# Side-chain swaps in a minibinder against a Tox-URI2 domain protein

The target, from a Bacillales Tox-URI2 domain-containing protein: MVIVRRVKKVQHGYEISEKSTGDVVKTGISGQKLNKNGTSPRANSQVNRWNKKDGKDKYEAKVVKPNIPNRQKALTWESQNAQRLWDKGNSMSKHQRPRPWE

The starting 86-residue minibinder: MLGRFNFSRPLTEDEQQEIWDEIAGPVQELLEAGQFDAARRMFDAGVAELRRLGPGDEPAADLIEDLEIFFANAYPAYMEEARRAA

Predicted complex (target, then binder):
């Protein structure tokens, strides 16, 4: 069954990592427009919540794939990117979405 | 706005991402257009609907907190940008 995604707007892909080690803990997507400085509002909120909970500037986010044409392509990219990050030895410890390595 | 989502179980990350885009996307557009009262009303309505429909679990609570952090940062930032442009 093909699930038709309602939003055909441009998506971006992001990664969130631990600053001290470079370990990637999550990859994700959003269709929300990037901030003027090129950062993801979606990723930034997650980092801010986690840093607040941990009480220190531990995590950072990066937009690694801007301008993904639509949500279906973004979901495919996210799954492939999660697998790539895992294969490189990243913990993906906060990644809740489909874990293709499992 | 959120009627197409299944709130009888914990939200998946796909659903969290879609809900985020449904609420934060239009709010951001209103903020960019300088429609600050409308942005706040839309944000409050979206979060209120999510609180009402959501299962009250950690994924839903985390999504709400992320939305609140987004708005708390975005609202004053866009207001300051509009002030400087005036």
């Amino acid at each position: 069954m093909v699930i038709v995604r309602r939003v055909k707007k441009v998506q971006h892909g992001y990664e969130i990592s631990e600053k001290s080690t470079g370990d990637v803990v999550k990859t994700g997507i959003s269709g929300q427009k990037l901030n003027k400085n090129g950062t993801s509002p979606r990723a930034n909120s997650q980092v801010n919540r986690w840093n607040k909970k941990d009480g220190k500037d531990k995590y950072e986010a990066k937009v690694v794939k801007p301008n993904i044409p639509n949500r279906q392509k973004a979901l495919t990219w996210e799954s492939q990117n999660a697998q790539r990050l895992w294969d490189k030895g990243n913990s993906m410890s906060k990644h809740q979405r489909p874990r293709p390595w499992e | 706005m959120l009627g197409r989502f299944n709130f009888s179980r914990p939200l998946t990350e796909d659903e969290q991402q879609e809900i985020w885009d449904e609420i934060a996307g239009p709010v951001q557009e209103l903020l960019e257009a300088g429609q600050f009262d409308a942005a706040r009303r839309m944000f409050d309505a979206g979060v209120a609907e999510l609180r009402r429909l959501g299962p009250g679990d950690e994924p839903a609570a985390d999504l709400i907190e992320d939305l609140e952090i987004f708005f708390a940062n975005a609202y004053p930032a866009y207001m300051e940008e509009a002030r400087r442009a005036a």

The site was rich in basic residues. Binder helix 1 ran along the target's Ile29 to Lys33 and reached its Arg71 and Arg97, while binder helix 3 lay against the target helix bearing Arg42, Ser45 and Arg49. All structures and binding outcomes here were computed, not measured. Each mutant was built on and compared with the parent, the best design up to that point.

## 1. Ala24Ser and Phe70Ile

Binder Ala24 grazed the target's Gln32, while binder Phe70 packed against target Pro41 and made a backbone hydrogen bond with Ser45. The mutant was predicted to bind far more weakly. No reliable pose emerged, so the contacts could not show which swap mattered.

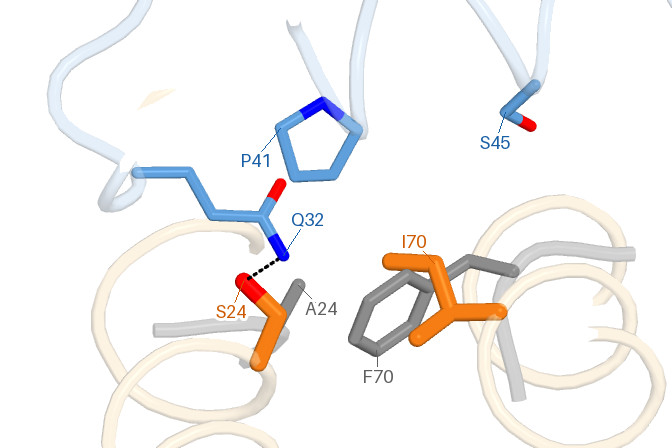
Phe70Ile and Ala24Ser near target Gln32, Pro41 and Ser45, with old side chains gray, new ones orange and target residues blue. The close-ups each come from a single predicted structure, whose polar contacts are dashed; the description keeps to bonds found in a majority of the models.

## 2. Gln17Glu

Gln17, in binder helix 1, rested on the target's Ile29 and Ser30 and hydrogen-bonded to its Arg71. Predicted binding hardly changed. The glutamate formed a salt bridge with target Arg42, but binder Glu18 lost hold of Arg71 and binder Asp21 lost its bond to Ser30. Gains and losses probably cancelled.

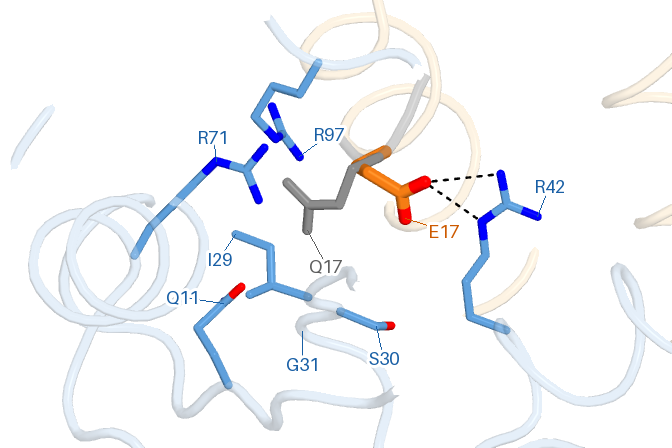
Gln17Glu with target Ile29, Ser30, Arg42 and Arg71.

## 3. Asp66Asn and Glu81Gly

In binder helix 3, Asp66 formed salt bridges with the target's Arg42 and Arg49, and Glu81 paired with its Lys36. Much weaker binding was predicted for this mutant. Asn66 hydrogen-bonded to target Gln46, but the bridges were gone and Gly81 made no lasting contact. Removing these acids together from a basic surface may have been costly, though neither swap was tested alone.

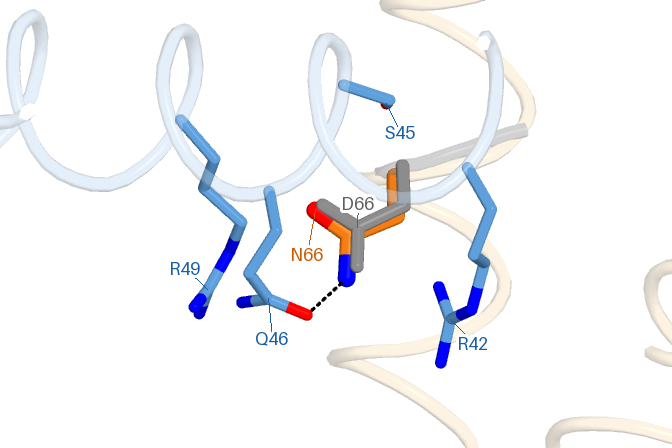
Asp66Asn with target Arg42, Ser45, Gln46 and Arg49.

## 4. Leu63Val

Leu63, in binder helix 3, only brushed the target's Arg42. With valine there, the binder was predicted to bind more weakly. Val63 had no stable target contact. So small a change in contacts explained little, but valine branches close to the backbone and may have suited the helix less well.

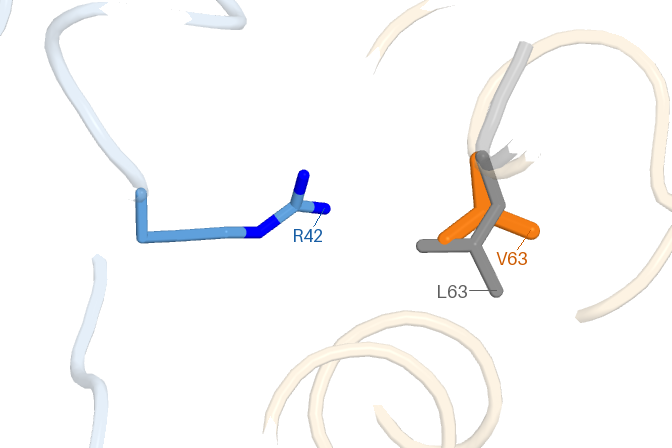
Leu63Val beside target Arg42.

## 5. Glu13Trp and Gln28Trp

Binder Glu13 paired with the target's Lys26 and lay against its Arg97, while binder Gln28 hydrogen-bonded to target Gln32 and the Lys33 backbone. Predicted binding fell sharply, and no dependable pose was found. Bulky rings may have fitted these polar spots poorly, but their separate effects remained unknown.

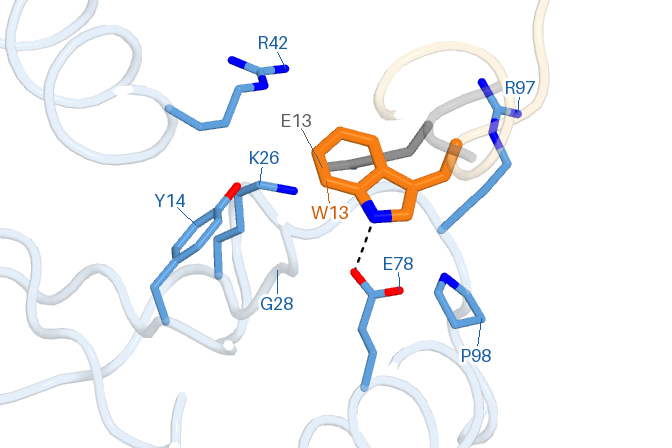
Glu13Trp with target Lys26, Glu78 and Arg97.

## 6. Asp66Leu

Besides bridging to the target's Arg42 and Arg49, binder Asp66 packed against Ser45, Gln46 and Arg49. The mutant was predicted to bind about as tightly as the parent. Leucine kept that packing, and binder Glu65 picked up a salt bridge to Arg49. Nonpolar contact and a neighboring acid apparently made up for the missing charge.

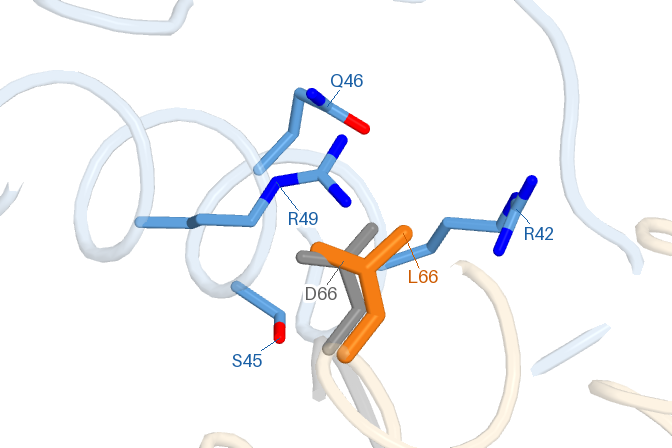
Asp66Leu with target Arg42, Ser45, Gln46 and Arg49.

## 7. Gln17Arg and Asn73Tyr

Binder Gln17 contacted the target's Ile29, Ser30 and Arg71, and binder Asn73 scarcely reached its Asn48. The swaps left predicted binding much the same. Arg17 formed a salt bridge with target Glu78 but sat near the positive Arg71, so attraction may have offset repulsion. Tyr73 found no steady partner.

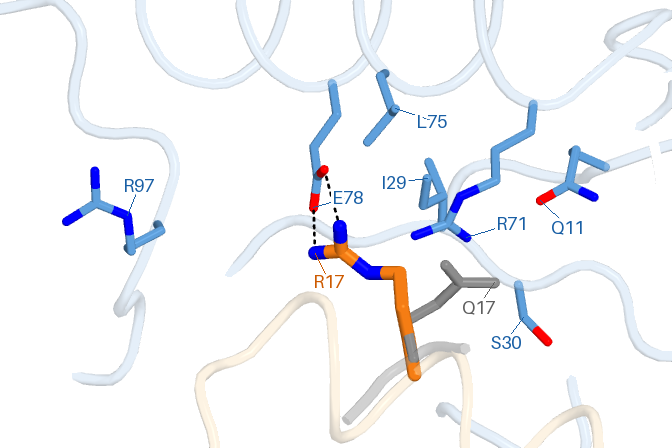
Gln17Arg with target Ile29, Arg71 and Glu78.

## 8. Gln17Leu and Leu63Arg

Binder Gln17 hydrogen-bonded to the target's Arg71, while binder Leu63 lay at the fringe of its Arg42. This mutant was predicted to bind far more weakly. Leu17 packed against target Ile29, Arg42 and Arg71, Arg63 made no steady contact, and binder Asp21 lost its hydrogen bonds to target Ser30 and Gly31. Either swap could have been responsible, although position 63 had already proved sensitive.

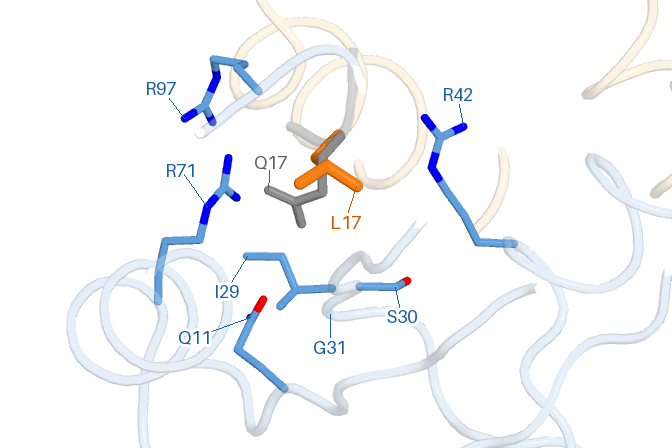
Gln17Leu with target Ile29, Arg42 and Arg71.

## 9. Glu18Arg

Glu18, in binder helix 1, made salt bridges with the target's Arg5 and Arg71 and also packed against Arg71. The mutant was predicted to bind more tightly and became the parent. Arg18 still lay against Arg71, now with like charges close together. The contacts did not explain the gain, a reminder that a modelled salt bridge need not be worth keeping.

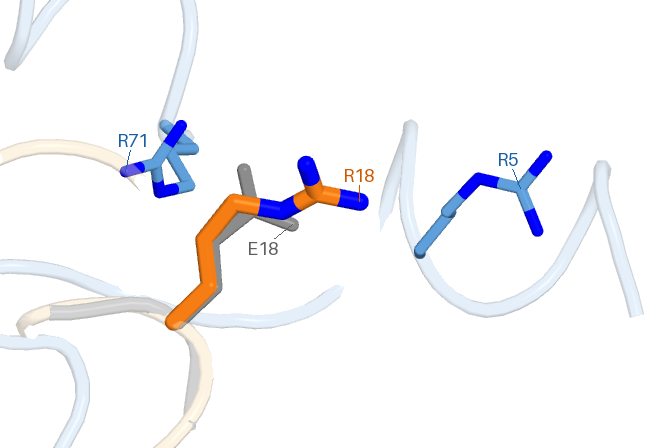
Glu18Arg with target Arg5 and Arg71.

## 10. Gln16Asn and Glu65Gln

Binder Gln16 lightly touched the target's Arg42 and Gln96, and binder Glu65 leaned on its Arg49. The prediction was for weaker binding. Asn16 gained a hydrogen bond to Arg42 and Gln65 stayed on Arg49, but binder Asp66 lost its packing against target Ser45 and Gln46. Less negative charge near Arg49, or asparagine's poorer fit to a helix, could have contributed.

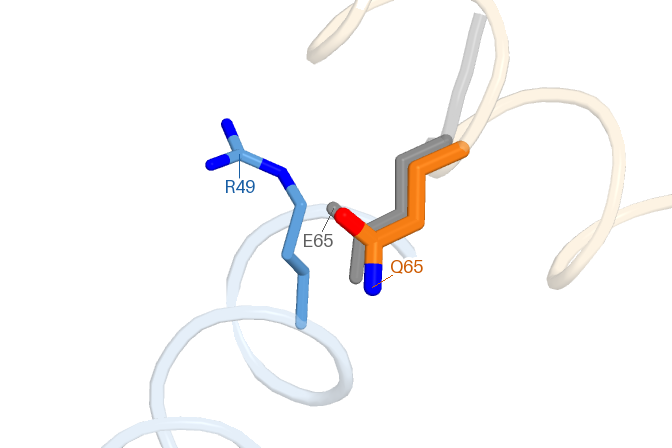
Glu65Gln beside target Arg49.

## 11. Gln17Ser and Phe70Trp

In this parent, binder Gln17 hydrogen-bonded to the target's Ile29 backbone and packed against Ile29, Ser30 and Arg42. Binder Phe70 contacted target Pro41 and Ser45. Tighter binding was predicted, and both swaps were carried forward.

Ser17 bonded to the Ile29 backbone and Arg71, while Trp70 kept the backbone bond with Ser45 but no longer packed on Pro41. The binder's loop at Pro10 and Thr12 now met target Arg97. The smaller serine may have let this end settle closer, though neither swap could be credited alone.

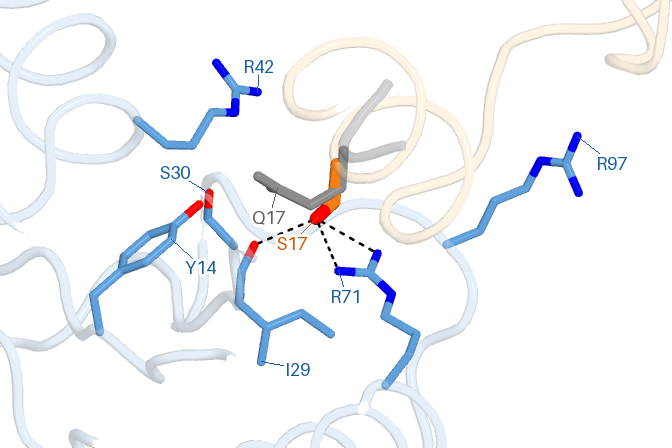
Gln17Ser with target Ile29, Ser30, Arg42 and Arg71.

## 12. Ser17Gln and Asp62Asn

Binder Ser17 hydrogen-bonded to the target's Ile29 backbone and Arg71, and binder Asp62 formed a salt bridge with its Arg49. The mutant was predicted to bind more weakly. Gln17 merely packed on Ile29, Asn62 traded the bridge for a hydrogen bond, and the binder's loop left target Arg97. This fitted the idea that serine helped seat the loop, but the lost charge could also have mattered.

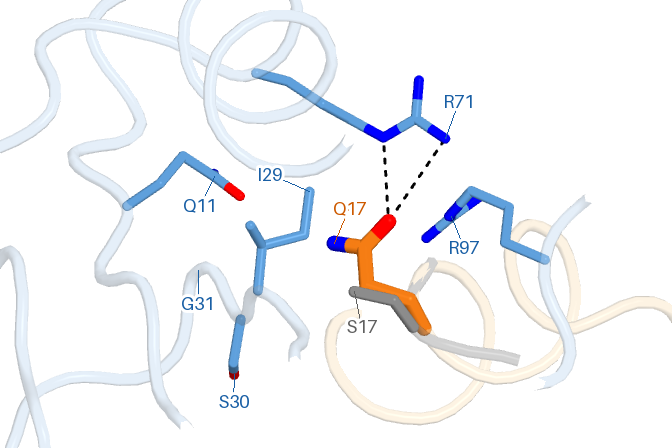
Ser17Gln with target Ile29, Ser30, Arg71 and Arg97.

## 13. Arg18Leu

Binder Arg18 lay against the target's Arg71 despite their like charges. Leucine made little difference to predicted binding. It also packed on Arg71, although the binder's loop lost contacts with target Arg97. Arginine's earlier advantage therefore seemed not to require a positive charge.

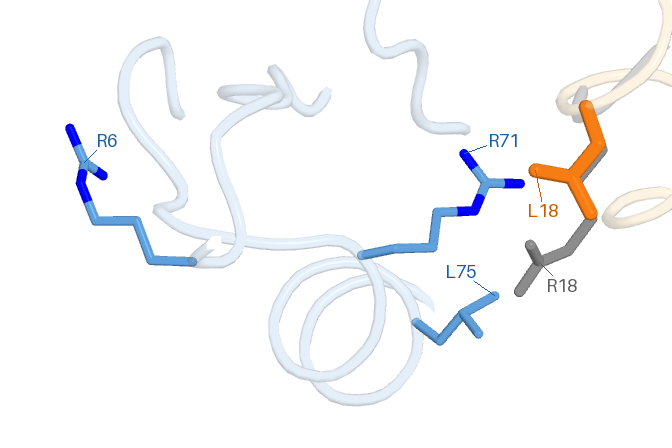
Arg18Leu with target Arg6, Arg71 and Leu75.

## 14. Gln16Leu and Arg18Lys

Binder Gln16 now hydrogen-bonded to the target's Gln96, and binder Arg18 rested on its Arg71. Predicted binding stayed level with the parent's. Leu16 only skimmed target Arg42 and Gln96, while Lys18 packed much as arginine had. New contacts from binder Thr12 and Glu13 to target Pro98 and His95 may have balanced the loss of binder Asp14's bridge to Arg71.

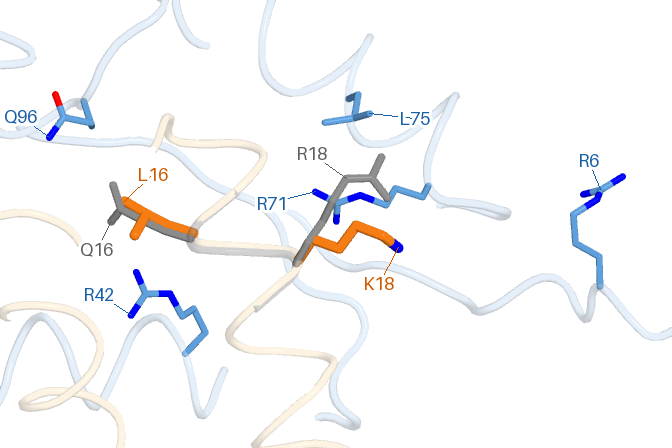
Arg18Lys and Gln16Leu with target Arg42, Arg71 and Gln96.

## 15. Ile69Tyr

Ile69, in binder helix 3, packed against the target's Asn48 and Arg49. The mutant was predicted to bind about equally well. Tyr69 lay on target Ser45 and Asn48 instead, and binder Trp70 lost its backbone bond with Ser45. The ring seemed to exchange one patch of contact for another.

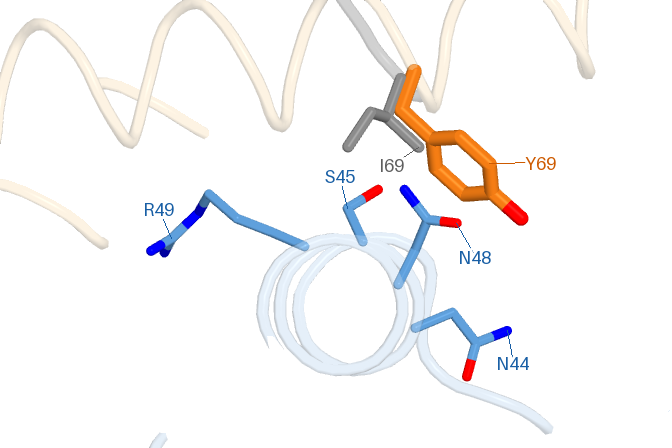
Ile69Tyr with target Ser45, Asn48 and Arg49.

## 16. Asp66Gln

Binder Asp66 still bridged the target's Arg42 and Arg49. Glutamine was predicted to weaken binding. It kept the packing and hydrogen-bonded to Arg42, but the salt bridges vanished and binder Trp20 lost contact with target Pro41. Since leucine had been tolerated in an earlier parent, the amide perhaps offered neither aspartate's charge nor leucine's nonpolar surface.

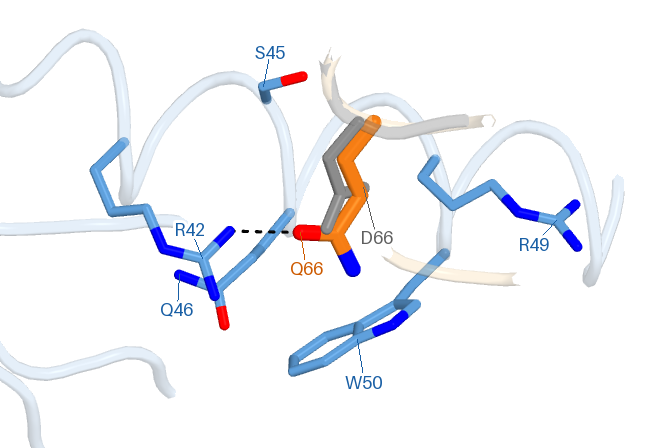
Asp66Gln with target Arg42, Ser45, Gln46 and Arg49.

## 17. Asp21Asn

Asp21, in binder helix 1, hydrogen-bonded to the target's Ser30 and Gly31 backbone and formed a salt bridge with its Arg71. The mutant was predicted to bind more weakly. Asn21 retained only packing against Gly31. Because the two residues are similar in shape, the charged carboxylate was probably what held this network together.

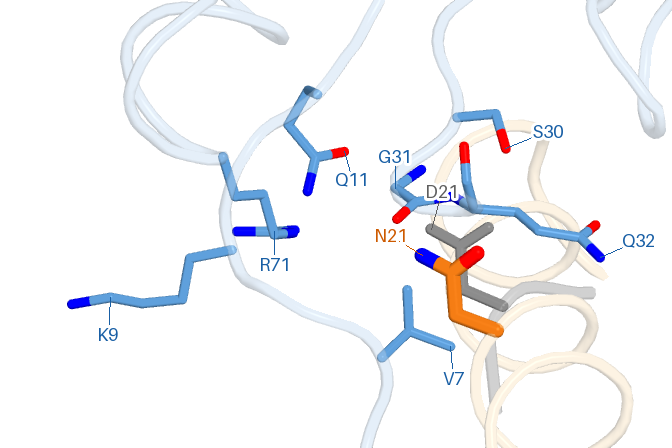
Asp21Asn with target Ser30, Gly31 and Arg71.

## 18. Arg18Glu and Asp21Pro

Binder Arg18 packed on the target's Arg71, while binder Asp21 linked Ser30, Gly31 and Arg71. A large drop in binding was predicted. Glu18 touched Arg71 without a salt bridge, and Pro21 simply rested on target Gly31 and Gln32. The mutant undid an earlier gain, removed the carboxylate at 21 and put proline inside a helix, all plausible costs.

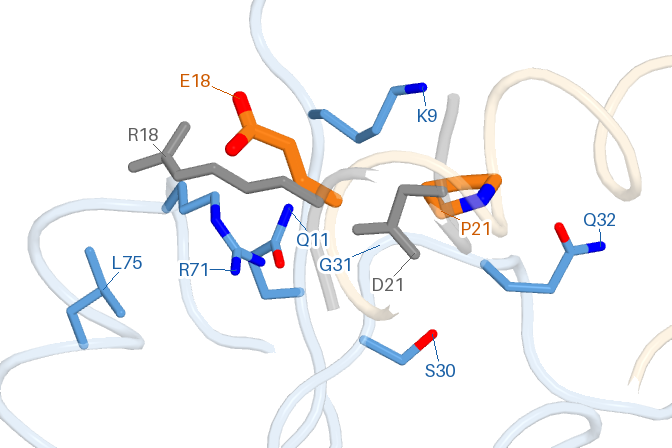
Asp21Pro and Arg18Glu with target Ser30, Gly31, Gln32 and Arg71.

## 19. Asp21Phe and Glu65Asp

Binder Asp21 held the target's Ser30, Gly31 and Arg71, and binder Glu65 packed against its Arg49. This mutant was predicted to bind much more weakly. The pose shifted, placing Phe21 against target Trp77, Gln80, Asn81 and Arg84 and leaving Asp65 without a steady contact. The ring probably could not fill aspartate's polar niche, though the other swap may have contributed.

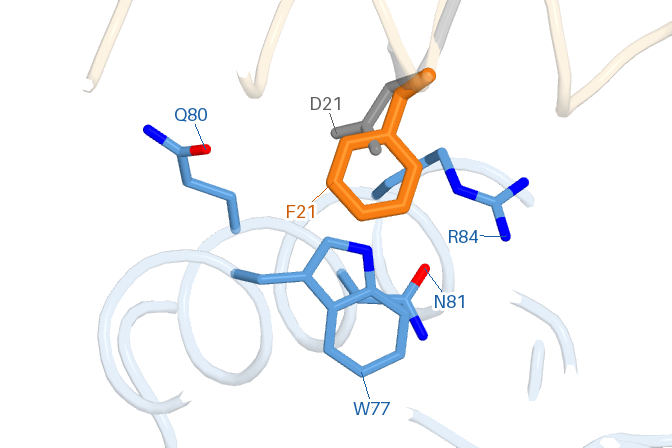
Asp21Phe with target Trp77, Gln80, Asn81 and Arg84, the old binder overlaid on the new pose.

## The resulting design

The best design was mutant 11, carrying Gln17Ser, Glu18Arg and Phe70Trp. It was predicted to bind far more tightly than the starting design, with a confidently modelled interface.

Its sequence: MLGRFNFSRPLTEDEQSRIWDEIAGPVQELLEAGQFDAARRMFDAGVAELRRLGPGDEPAADLIEDLEIWFANAYPAYMEEARRAA

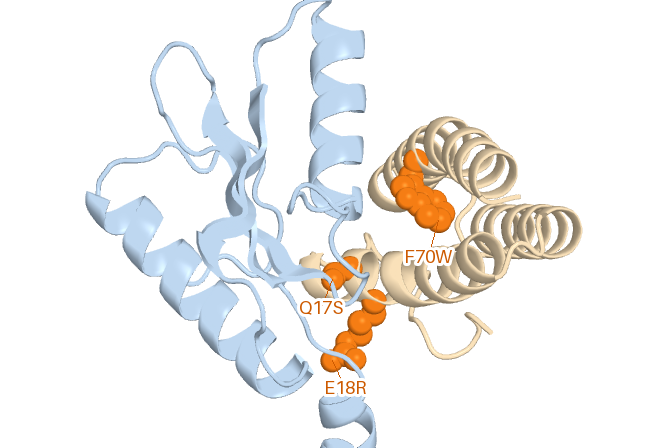
The final complex, with the target pale blue, the binder pale orange and side chains that differ from the start as orange spheres.

## What this target wants

On binder helix 1, the predictions favored aspartate at 21, facing the target's Ser30, Gly31 and Arg71. They favored serine at 17, though only in company with tryptophan at 70, and arginine over glutamate at 18, where leucine did about as well. Binder Asp14 and Trp20 also carried the modelled interface, against target Arg71 and the Pro41 to Ser45 stretch respectively, but were never swapped.

On binder helix 3, the predictions favored aspartate or leucine at 66, facing target Arg42 and Arg49, and leucine at 63. Position 69 accepted isoleucine or tyrosine. Paired swaps gave weaker support for keeping the acids at 62, 65 and 81.

The predictions argued against amides at 21 and 66, valine at 63, and tryptophans at 13 and 28 together. Proline or phenylalanine at 21, and Ala24Ser with Phe70Ile, also appeared in much weaker predicted binders. Although the site was basic, the predictions favored acids at particular positions rather than everywhere.